The target was ketosteroid isomerase from a Deltaproteobacteria bacterium.

Target sequence: MRATHGSIDPGDPWMKTVKEATPTPAQPAQHAGLSSFRLMSTGKKEEWIALFAEDCLFEDPVGVSPLDPAGKGHRKSGLAAFWEKSIGLGKMTVECRKAKPRGKECAFLVDSKNEVAGYPPLEVEAIVIYRVNDAGKIISVRAFWEYDTSVQSTLPV

Starting nanobody, numbered sequentially along the chain: DVQLVESGGGLVQPGGSLRLSCAASGDISRINVMGWYRQAPGKQRELVATILNGVSPDYADSVKGRFTISRDNAKNTVYLQMNSLRPEDTAVYYCNAKRYTSSNEVYDYWGQGTLVTVSS

The two are predicted to dock like this:
């Protein structure tokens, strides 16, 4: 349908109430995951952390890894450190090839690329599962990939 | 198999500097984490610094601001620049490399160590 006419007054009490009644996304986990990828790709660290519930568990990758030696995952309080030691190293790009949403859960197939000055790009292909709570906040991220087969490791050929 | 060879240890006065080197060779294509540990006489080996993917450093609190870990990709060599050295930094320094496998396992490789002595 075609747009009708000019702007609505944002100071109108009725208009404020209408804006506050924004509907919940039909696929809230897909929405959260795509938001996460966009915020990583635009370097928005604090907005990215704000997507997560206080009781979240973030696993990237799942299992023992350099940033998770015990393999127990990261709580919300650990996400700032995770960002600085991975996502924030350079210019991150996360592209979603497929998404298979089921409401409060969504499985993604993603390609990430981190361009770090003086190094070959750090590239990862991953399957990632997002889960959200009733408020649409992320409670679980499980990313499946492996350092052993990561392309463009830190050791040049 | 992975071989690690440390160099650069020695005797230095308090406040001085040293640069340790660790040259990696062999099957190094799957090594994503390298680092330095140290062991003083009568003490347990402790982490000093690590570097993930050659670009993501991490440090023990006792050395933050004084030590810098870095990597030269062309030489497959990891460095530890140690500034403002103190007597308590005296230890044998060991290079370490880790391989995190797809089977959820961690393999460690160690060098033979290089001695750093900080004393007047």
């Amino acid at each position: 349908m075609r747009a009708t006419h000019g702007s609505i007054d944002p100071g109108d009490p009725w208009m404020k109430t209408v804006k506050e009644a924004t509907p919940t996304p039909a696929q809230p986990a897909q929405h959260a995951g795509l938001s996460s990828f966009r915020l990583m790709s635009t370097g928005k660290k604090e907005e990215w952390i704000a997507l997560f519930a206080e009781d979240c568990l973030f696993e990237d990758p799942v299992g023992v890894s350099p940033l998770d030696p015990a393999g127990k995952g990261h709580r919300k309080s650990g996400l700032a450190a995770f960002w600085e030691k991975s996502i924030g190293l350079g210019k991150m790009t996360v592209e979603c090839r497929k998404a298979k949403p089921r409401g409060k859960e969504c499985a993604f197939l993603v390609d990430s690329k981190n361009e770090v000055a003086g190094y070959p790009p750090l590239e990862v292909e991953a399957i990632v599962i997002y889960r959200v709570n009733d408020a649409g906040k992320i409670i679980s991220v499980r990313a499946f990939w492996e350092y052993d087969t990561s392309v463009q490791s830190t050791l040049p050929v | 198999d992975v071989q690690l060879v440390e160099s650069g240890g020695g005797l230095v006065q308090p406040g001085g500097s040293l640069r340790l080197s660790c040259a990696a060779s062999g099957d190094i294509s799957r090594i994503n984490v390298m680092g330095w540990y140290r062991q003083a006489p009568g003490k347990q080996r402790e982490l000093v610094a690590t570097i993930l993917n050659g670009v993501s450093p991490d440090y023990a609190d006792s050395v933050k601001g004084r030590f810098t870990i870095s990597r030269d990709n062309a030489k497959n060599t990891v460095y530890l620049q140690m500034n403002s050295l103190r007597p308590e930094d005296t230890a044998v320094y060991y290079c370490n490399a880790k391989r995190y496998t797809s089977s959820n396992e961690v393999y460690d490789y160690w060098g033979q160590g290089t001695l750093v002595t900080v004393s007047s």

Every structure and binding outcome here came from prediction, and none was measured.

The first trial was L52P/N53F, in CDR2. The binder's Leu52 rested against the target's Pro66, Leu67 and Tyr147, while Asn53 only grazed Tyr119, Leu122 and Tyr147. The predicted hold on the target was neither tighter nor looser, so the parent stayed. Phe53 reached Tyr119, Leu122, Val151 and Gln152, but Pro52 kept only Pro66, and gain and loss may have cancelled.

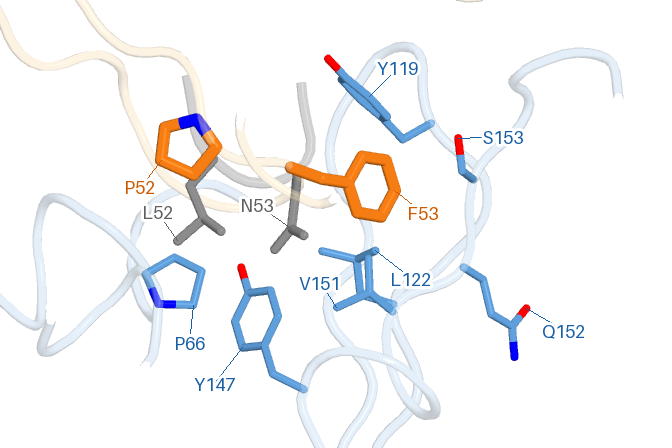
L52P/N53F near the target's Pro66, Tyr119 and Leu122, with old side chains gray, new ones orange and target residues blue. Only one of the repeated predictions is pictured each time, with dashes for its possible hydrogen bonds; the text goes by what most predictions agree on, which may be fewer bonds.

Next came I28V/R30E, in CDR1. Ile28 had no steady contact, and Arg30 formed a salt bridge with the target's Asp148. With both changes in, predicted binding declined sharply, and no reliable pose emerged. Glutamate beside aspartate would turn attraction into repulsion, a plausible cause, though neither change was tested alone.

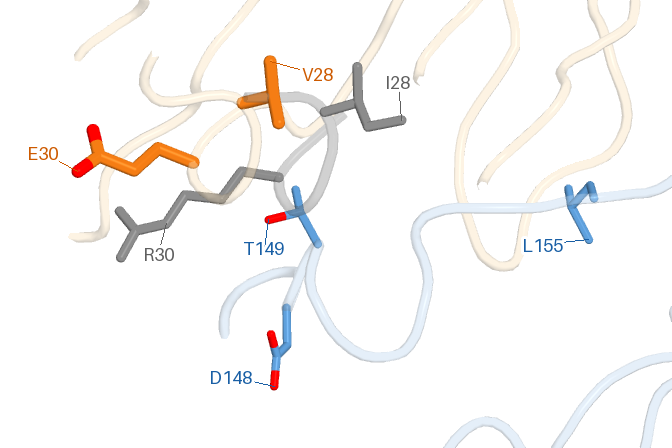
I28V/R30E with the target's Asp148, Thr149 and Leu155.

G54A/S56A altered two small CDR2 residues. Gly54's backbone hydrogen-bonded to the target's Tyr119, while Ser56 bonded to the backbone of Lys85 and touched Leu89. The pair strengthened the modelled interaction and became the parent. Ala54 met Leu122, Ala56 kept Leu89 and a backbone bond to Lys85, and the binder's Val55 gained Leu67. Small nonpolar groups probably suited this leucine-rich surface.

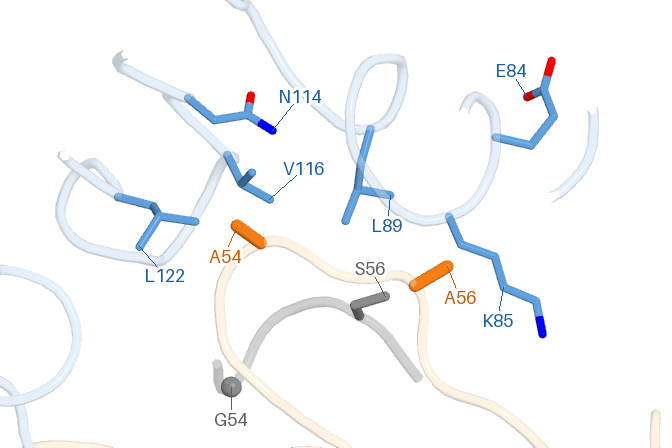
G54A/S56A with the target's Lys85, Leu89 and Leu122, the old binder laid onto the new pose.

Y100D/N104Y moved to CDR3, where Tyr100 lay along the target's Val64, Ser65 and Pro66, and Asn104 hydrogen-bonded to Val64's backbone. The predicted hold was far looser, with no dependable pose. Swapping a ring for a charge against this mostly nonpolar loop could have been costly, as could losing the asparagine's bond.

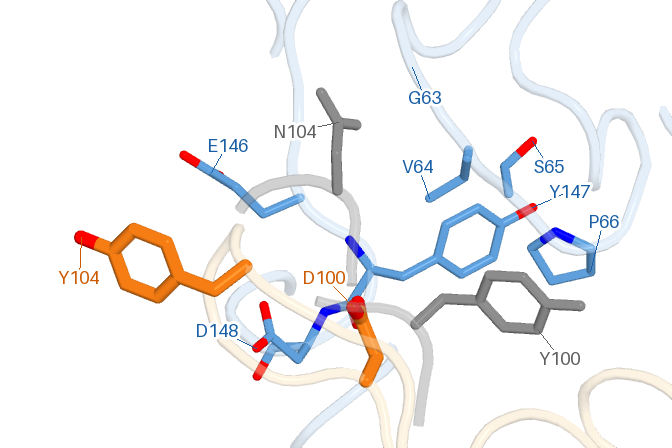
Y100D/N104Y laid onto the parent's pose, near the target's Gly63, Val64, Ser65 and Pro66.

In R30V/A56L, the outgoing Arg30 leaned on the target's Asp148, and Ala56 had its Lys85 backbone bond and Leu89 contact. Predicted binding declined. The pose shifted, Val30 hardly reached Asp148, and Leu56 touched Lys85 and Leu89 without the bond. The binder's Ala54 and Val55 also lost contacts, suggesting that leucine's bulk had displaced the loop.

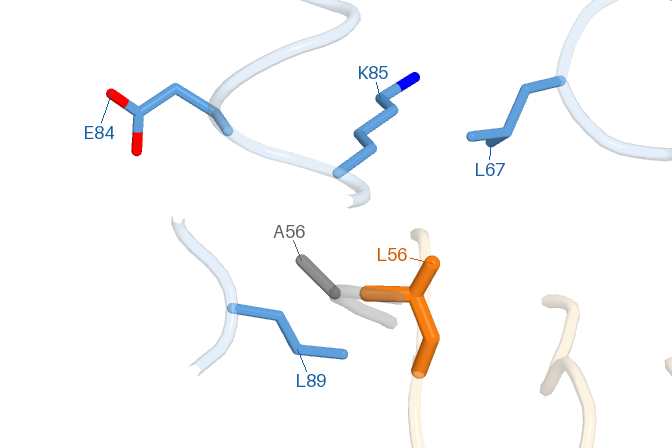
A56L with the target's Leu67, Lys85 and Leu89.

N32V/M34I changed CDR1, where Asn32 sat against the target's Tyr147 and Met34 had no lasting contact. The modelled interaction strengthened, and both changes were carried forward. Val32 stayed on Tyr147, Ile34 picked up Leu155, and the binder's Asn104 regained an earlier contact with Gly63. Branched hydrocarbon side chains likely suited the tyrosine ring and the leucine, though either change might have supplied the benefit.

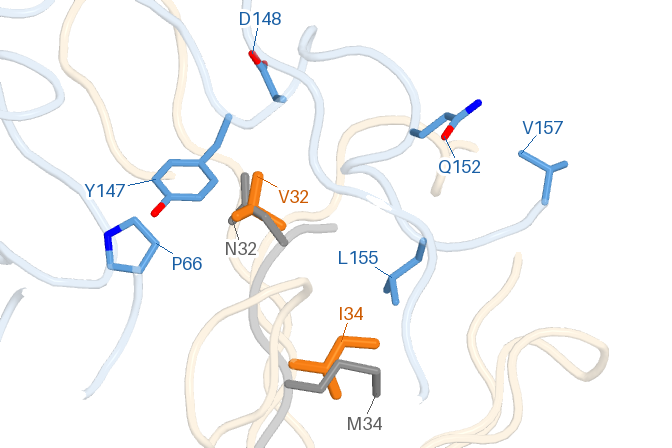
N32V/M34I with the target's Pro66, Tyr147 and Leu155.

S29L/A54H enlarged Ser29, which brushed the target's Val157, and Ala54, which touched Leu122. The predicted hold was looser. Yet Leu29 settled on Val157, and His54 contacted Val116, Tyr119 and Leu122 while hydrogen-bonding to the backbones of Pro120 and Leu122. These contacts did not explain the decline, though burying a polar ring may have carried a cost.

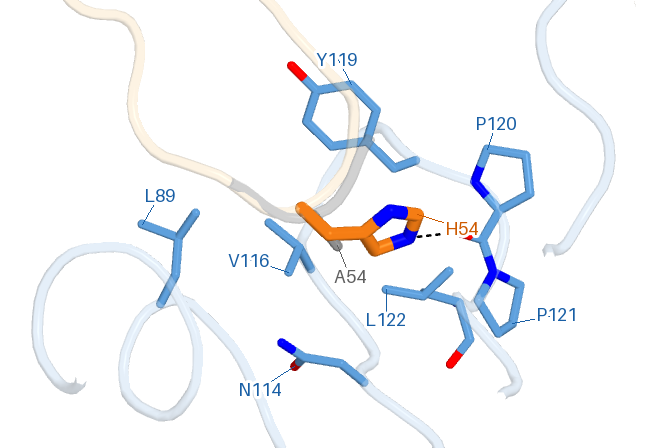
A54H with the target's Val116, Tyr119, Pro120 and Leu122.

I31V/L52V trimmed Ile31, which skimmed the target's Thr154 and Leu155, and Leu52, which now touched only Pro66. Binding was predicted to decline. Val52 reached Pro66 and Tyr147, but Val31 made no steady contact. Elsewhere, the binder's Ile34 lost Leu155, Asn53 lost a bond to Gln152's backbone, and Ser102 lost Glu146. The shorter side chains may have supported the loops less well.

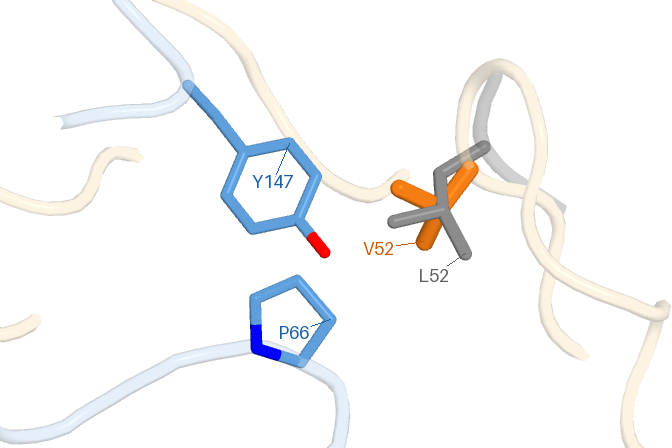
L52V with the target's Pro66 and Tyr147.

S29Y/L52Y put rings in place of Ser29, at the edge of the target's Val157, and Leu52, on Pro66. This weakened the computed interaction. Tyr29 only grazed Ser153, and Tyr52 covered Pro66 and Leu67. Despite gains nearby, the binder's Ala56 lost Leu89 and its backbone bond to Lys85, so accommodating Tyr52 may have unseated that end of CDR2.

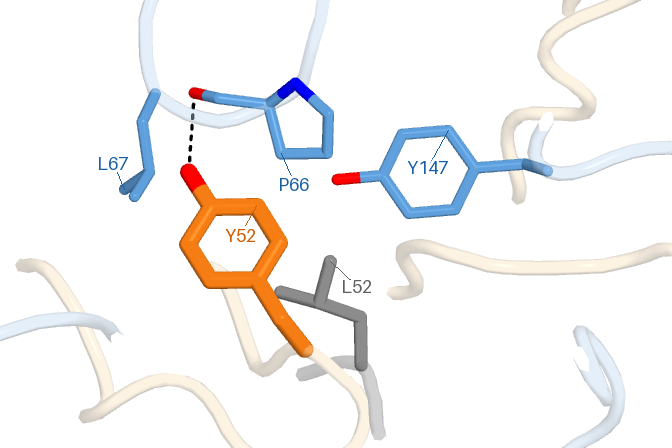
L52Y with the target's Pro66, Leu67 and Tyr147.

A54G/Y100G removed two side chains, Ala54 from the target's Leu122 and Tyr100 from Val64, Ser65 and Pro66. The predicted hold was much looser, and no trustworthy pose remained. Since the starting design had docked with Gly54, the missing tyrosine was the likelier cause.

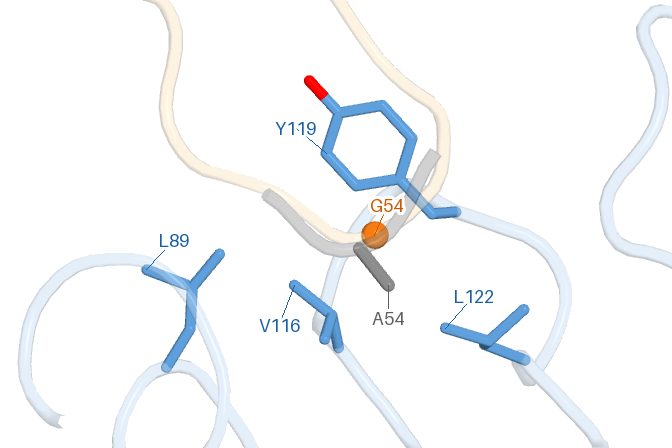
A54G laid onto the parent's pose, near the target's Val116, Tyr119 and Leu122.

Y100F/E105D took the hydroxyl from Tyr100, on the target's Val64 to Pro66 stretch, and shortened Glu105, which scarcely touched Val64. Predicted binding fell steeply, without a reliable pose. The parent's contacts offered no clear explanation. The hydroxyl may have mattered, or Glu105 may have helped shape CDR3.

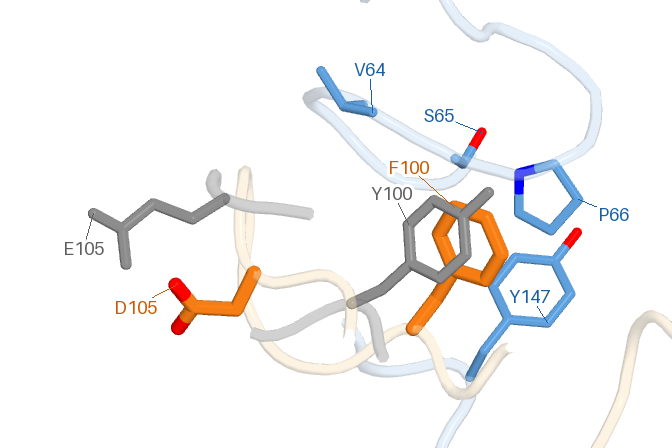
Y100F/E105D with the target's Val64, Ser65, Pro66 and Tyr147.

V55L/S102I replaced Val55, nestled against the target's Leu67 and Lys85, and Ser102, against Glu146. The modelled interaction weakened greatly, leaving no credible pose. Leucine may have crowded CDR2, or isoleucine may have been a poor neighbor for the charged glutamate.

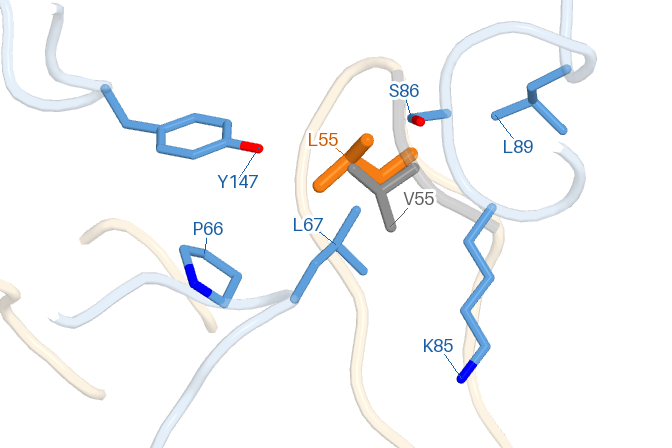
V55L with the target's Leu67, Lys85 and Leu89.

L52P/N53F then returned, on a parent now carrying N32V/M34I/G54A/S56A. Here Leu52 touched the target's Pro66, while Asn53 touched Tyr119 and bonded to Gln152's backbone. The predicted hold was tighter, and this became the parent.

Pro52 kept Pro66 and added a backbone hydrogen bond to Tyr119, while Phe53 lay among Tyr119, Pro120, Leu122 and Val151, a natural setting for an aromatic ring. The binder's Ala54 gained Val116, Asn73 bonded to Gly118's backbone, and Tyr100 reached Tyr147. Leu52 had fewer contacts to give up than in the first trial, which may explain why the same pair fared differently.

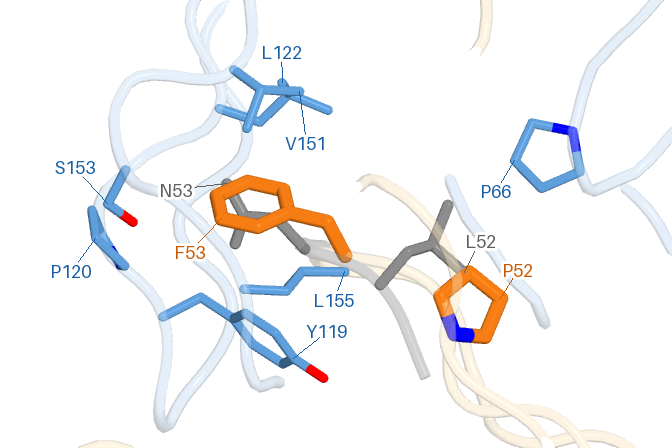
L52P/N53F with the target's Pro66, Tyr119, Pro120, Leu122 and Val151.

S103T/N104E changed Ser103, which had no steady contact, and Asn104, which touched the target's Gly63 and bonded to Val64's backbone. Predicted binding dropped a long way. Thr103 stayed out of contact, Glu104 only brushed the loop, and the binder's Val106 and Tyr100 lost Val64 and Tyr147, respectively. Unlike asparagine, a charged glutamate side chain cannot donate a hydrogen bond, so CDR3 may have lost an anchor.

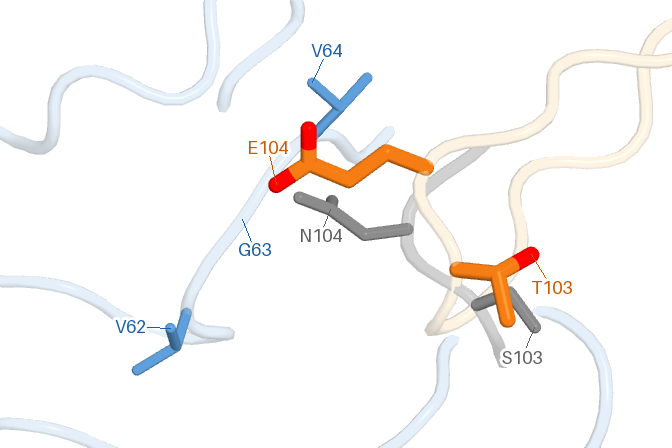
S103T/N104E with the target's Val62, Gly63 and Val64.

S29D/A54P replaced Ser29, just within reach of the target's Ser153 and Thr154, and Ala54, now on Val116. The computed interaction weakened greatly. Asp29 made a backbone bond with Ser153, and Pro54 met Leu122 and Tyr147, but the binder's Ala56 lost Lys85 and Asn73 lost its Gly118 bond. A second proline may have forced CDR2 into a less suitable shape.

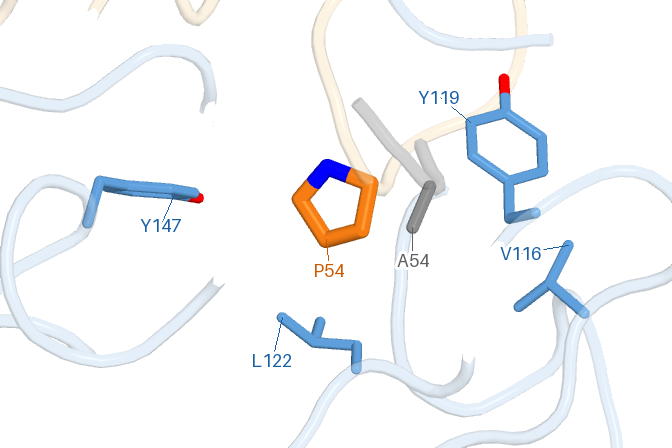
A54P with the target's Val116, Tyr119, Leu122 and Tyr147.

The best design carried N32V/M34I/L52P/N53F/G54A/S56A. It was predicted to bind far better than the start, with moderate confidence in the modelled interface.

Final sequence: DVQLVESGGGLVQPGGSLRLSCAASGDISRIVVIGWYRQAPGKQRELVATIPFAVAPDYADSVKGRFTISRDNAKNTVYLQMNSLRPEDTAVYYCNAKRYTSSNEVYDYWGQGTLVTVSS

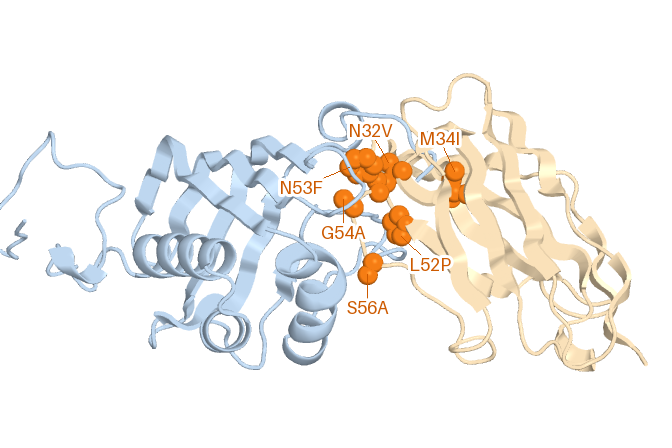
The final complex, with the target pale blue, the binder pale orange and side chains that differ from the start as orange spheres.

Because all changes came in pairs, preferences at single positions were inferences. The predictions favored a largely nonpolar CDR2: proline at 52 against the target's Pro66, an aromatic ring at 53 among Tyr119, Pro120, Leu122 and Val151, and compact Ala54, Val55 and Ala56, the last bonded to Lys85's backbone. In CDR1, they favored Val32 on the target's Tyr147, together with Ile34.

In CDR3, they favored keeping Tyr100 along the target's Val64 to Pro66 loop and Asn104 bonded to its backbone. The binder's Asp58 and Arg99 supplied salt bridges to Lys85 and Asp148, though neither was varied.

The predictions disfavored pairs that added bulk at binder positions 54 to 56, put an acid at 30 near the target's Asp148, or replaced Tyr100 or Asn104. New contacts were poor compensation when they came with the loss of the hydrogen bonds that appeared to seat these loops.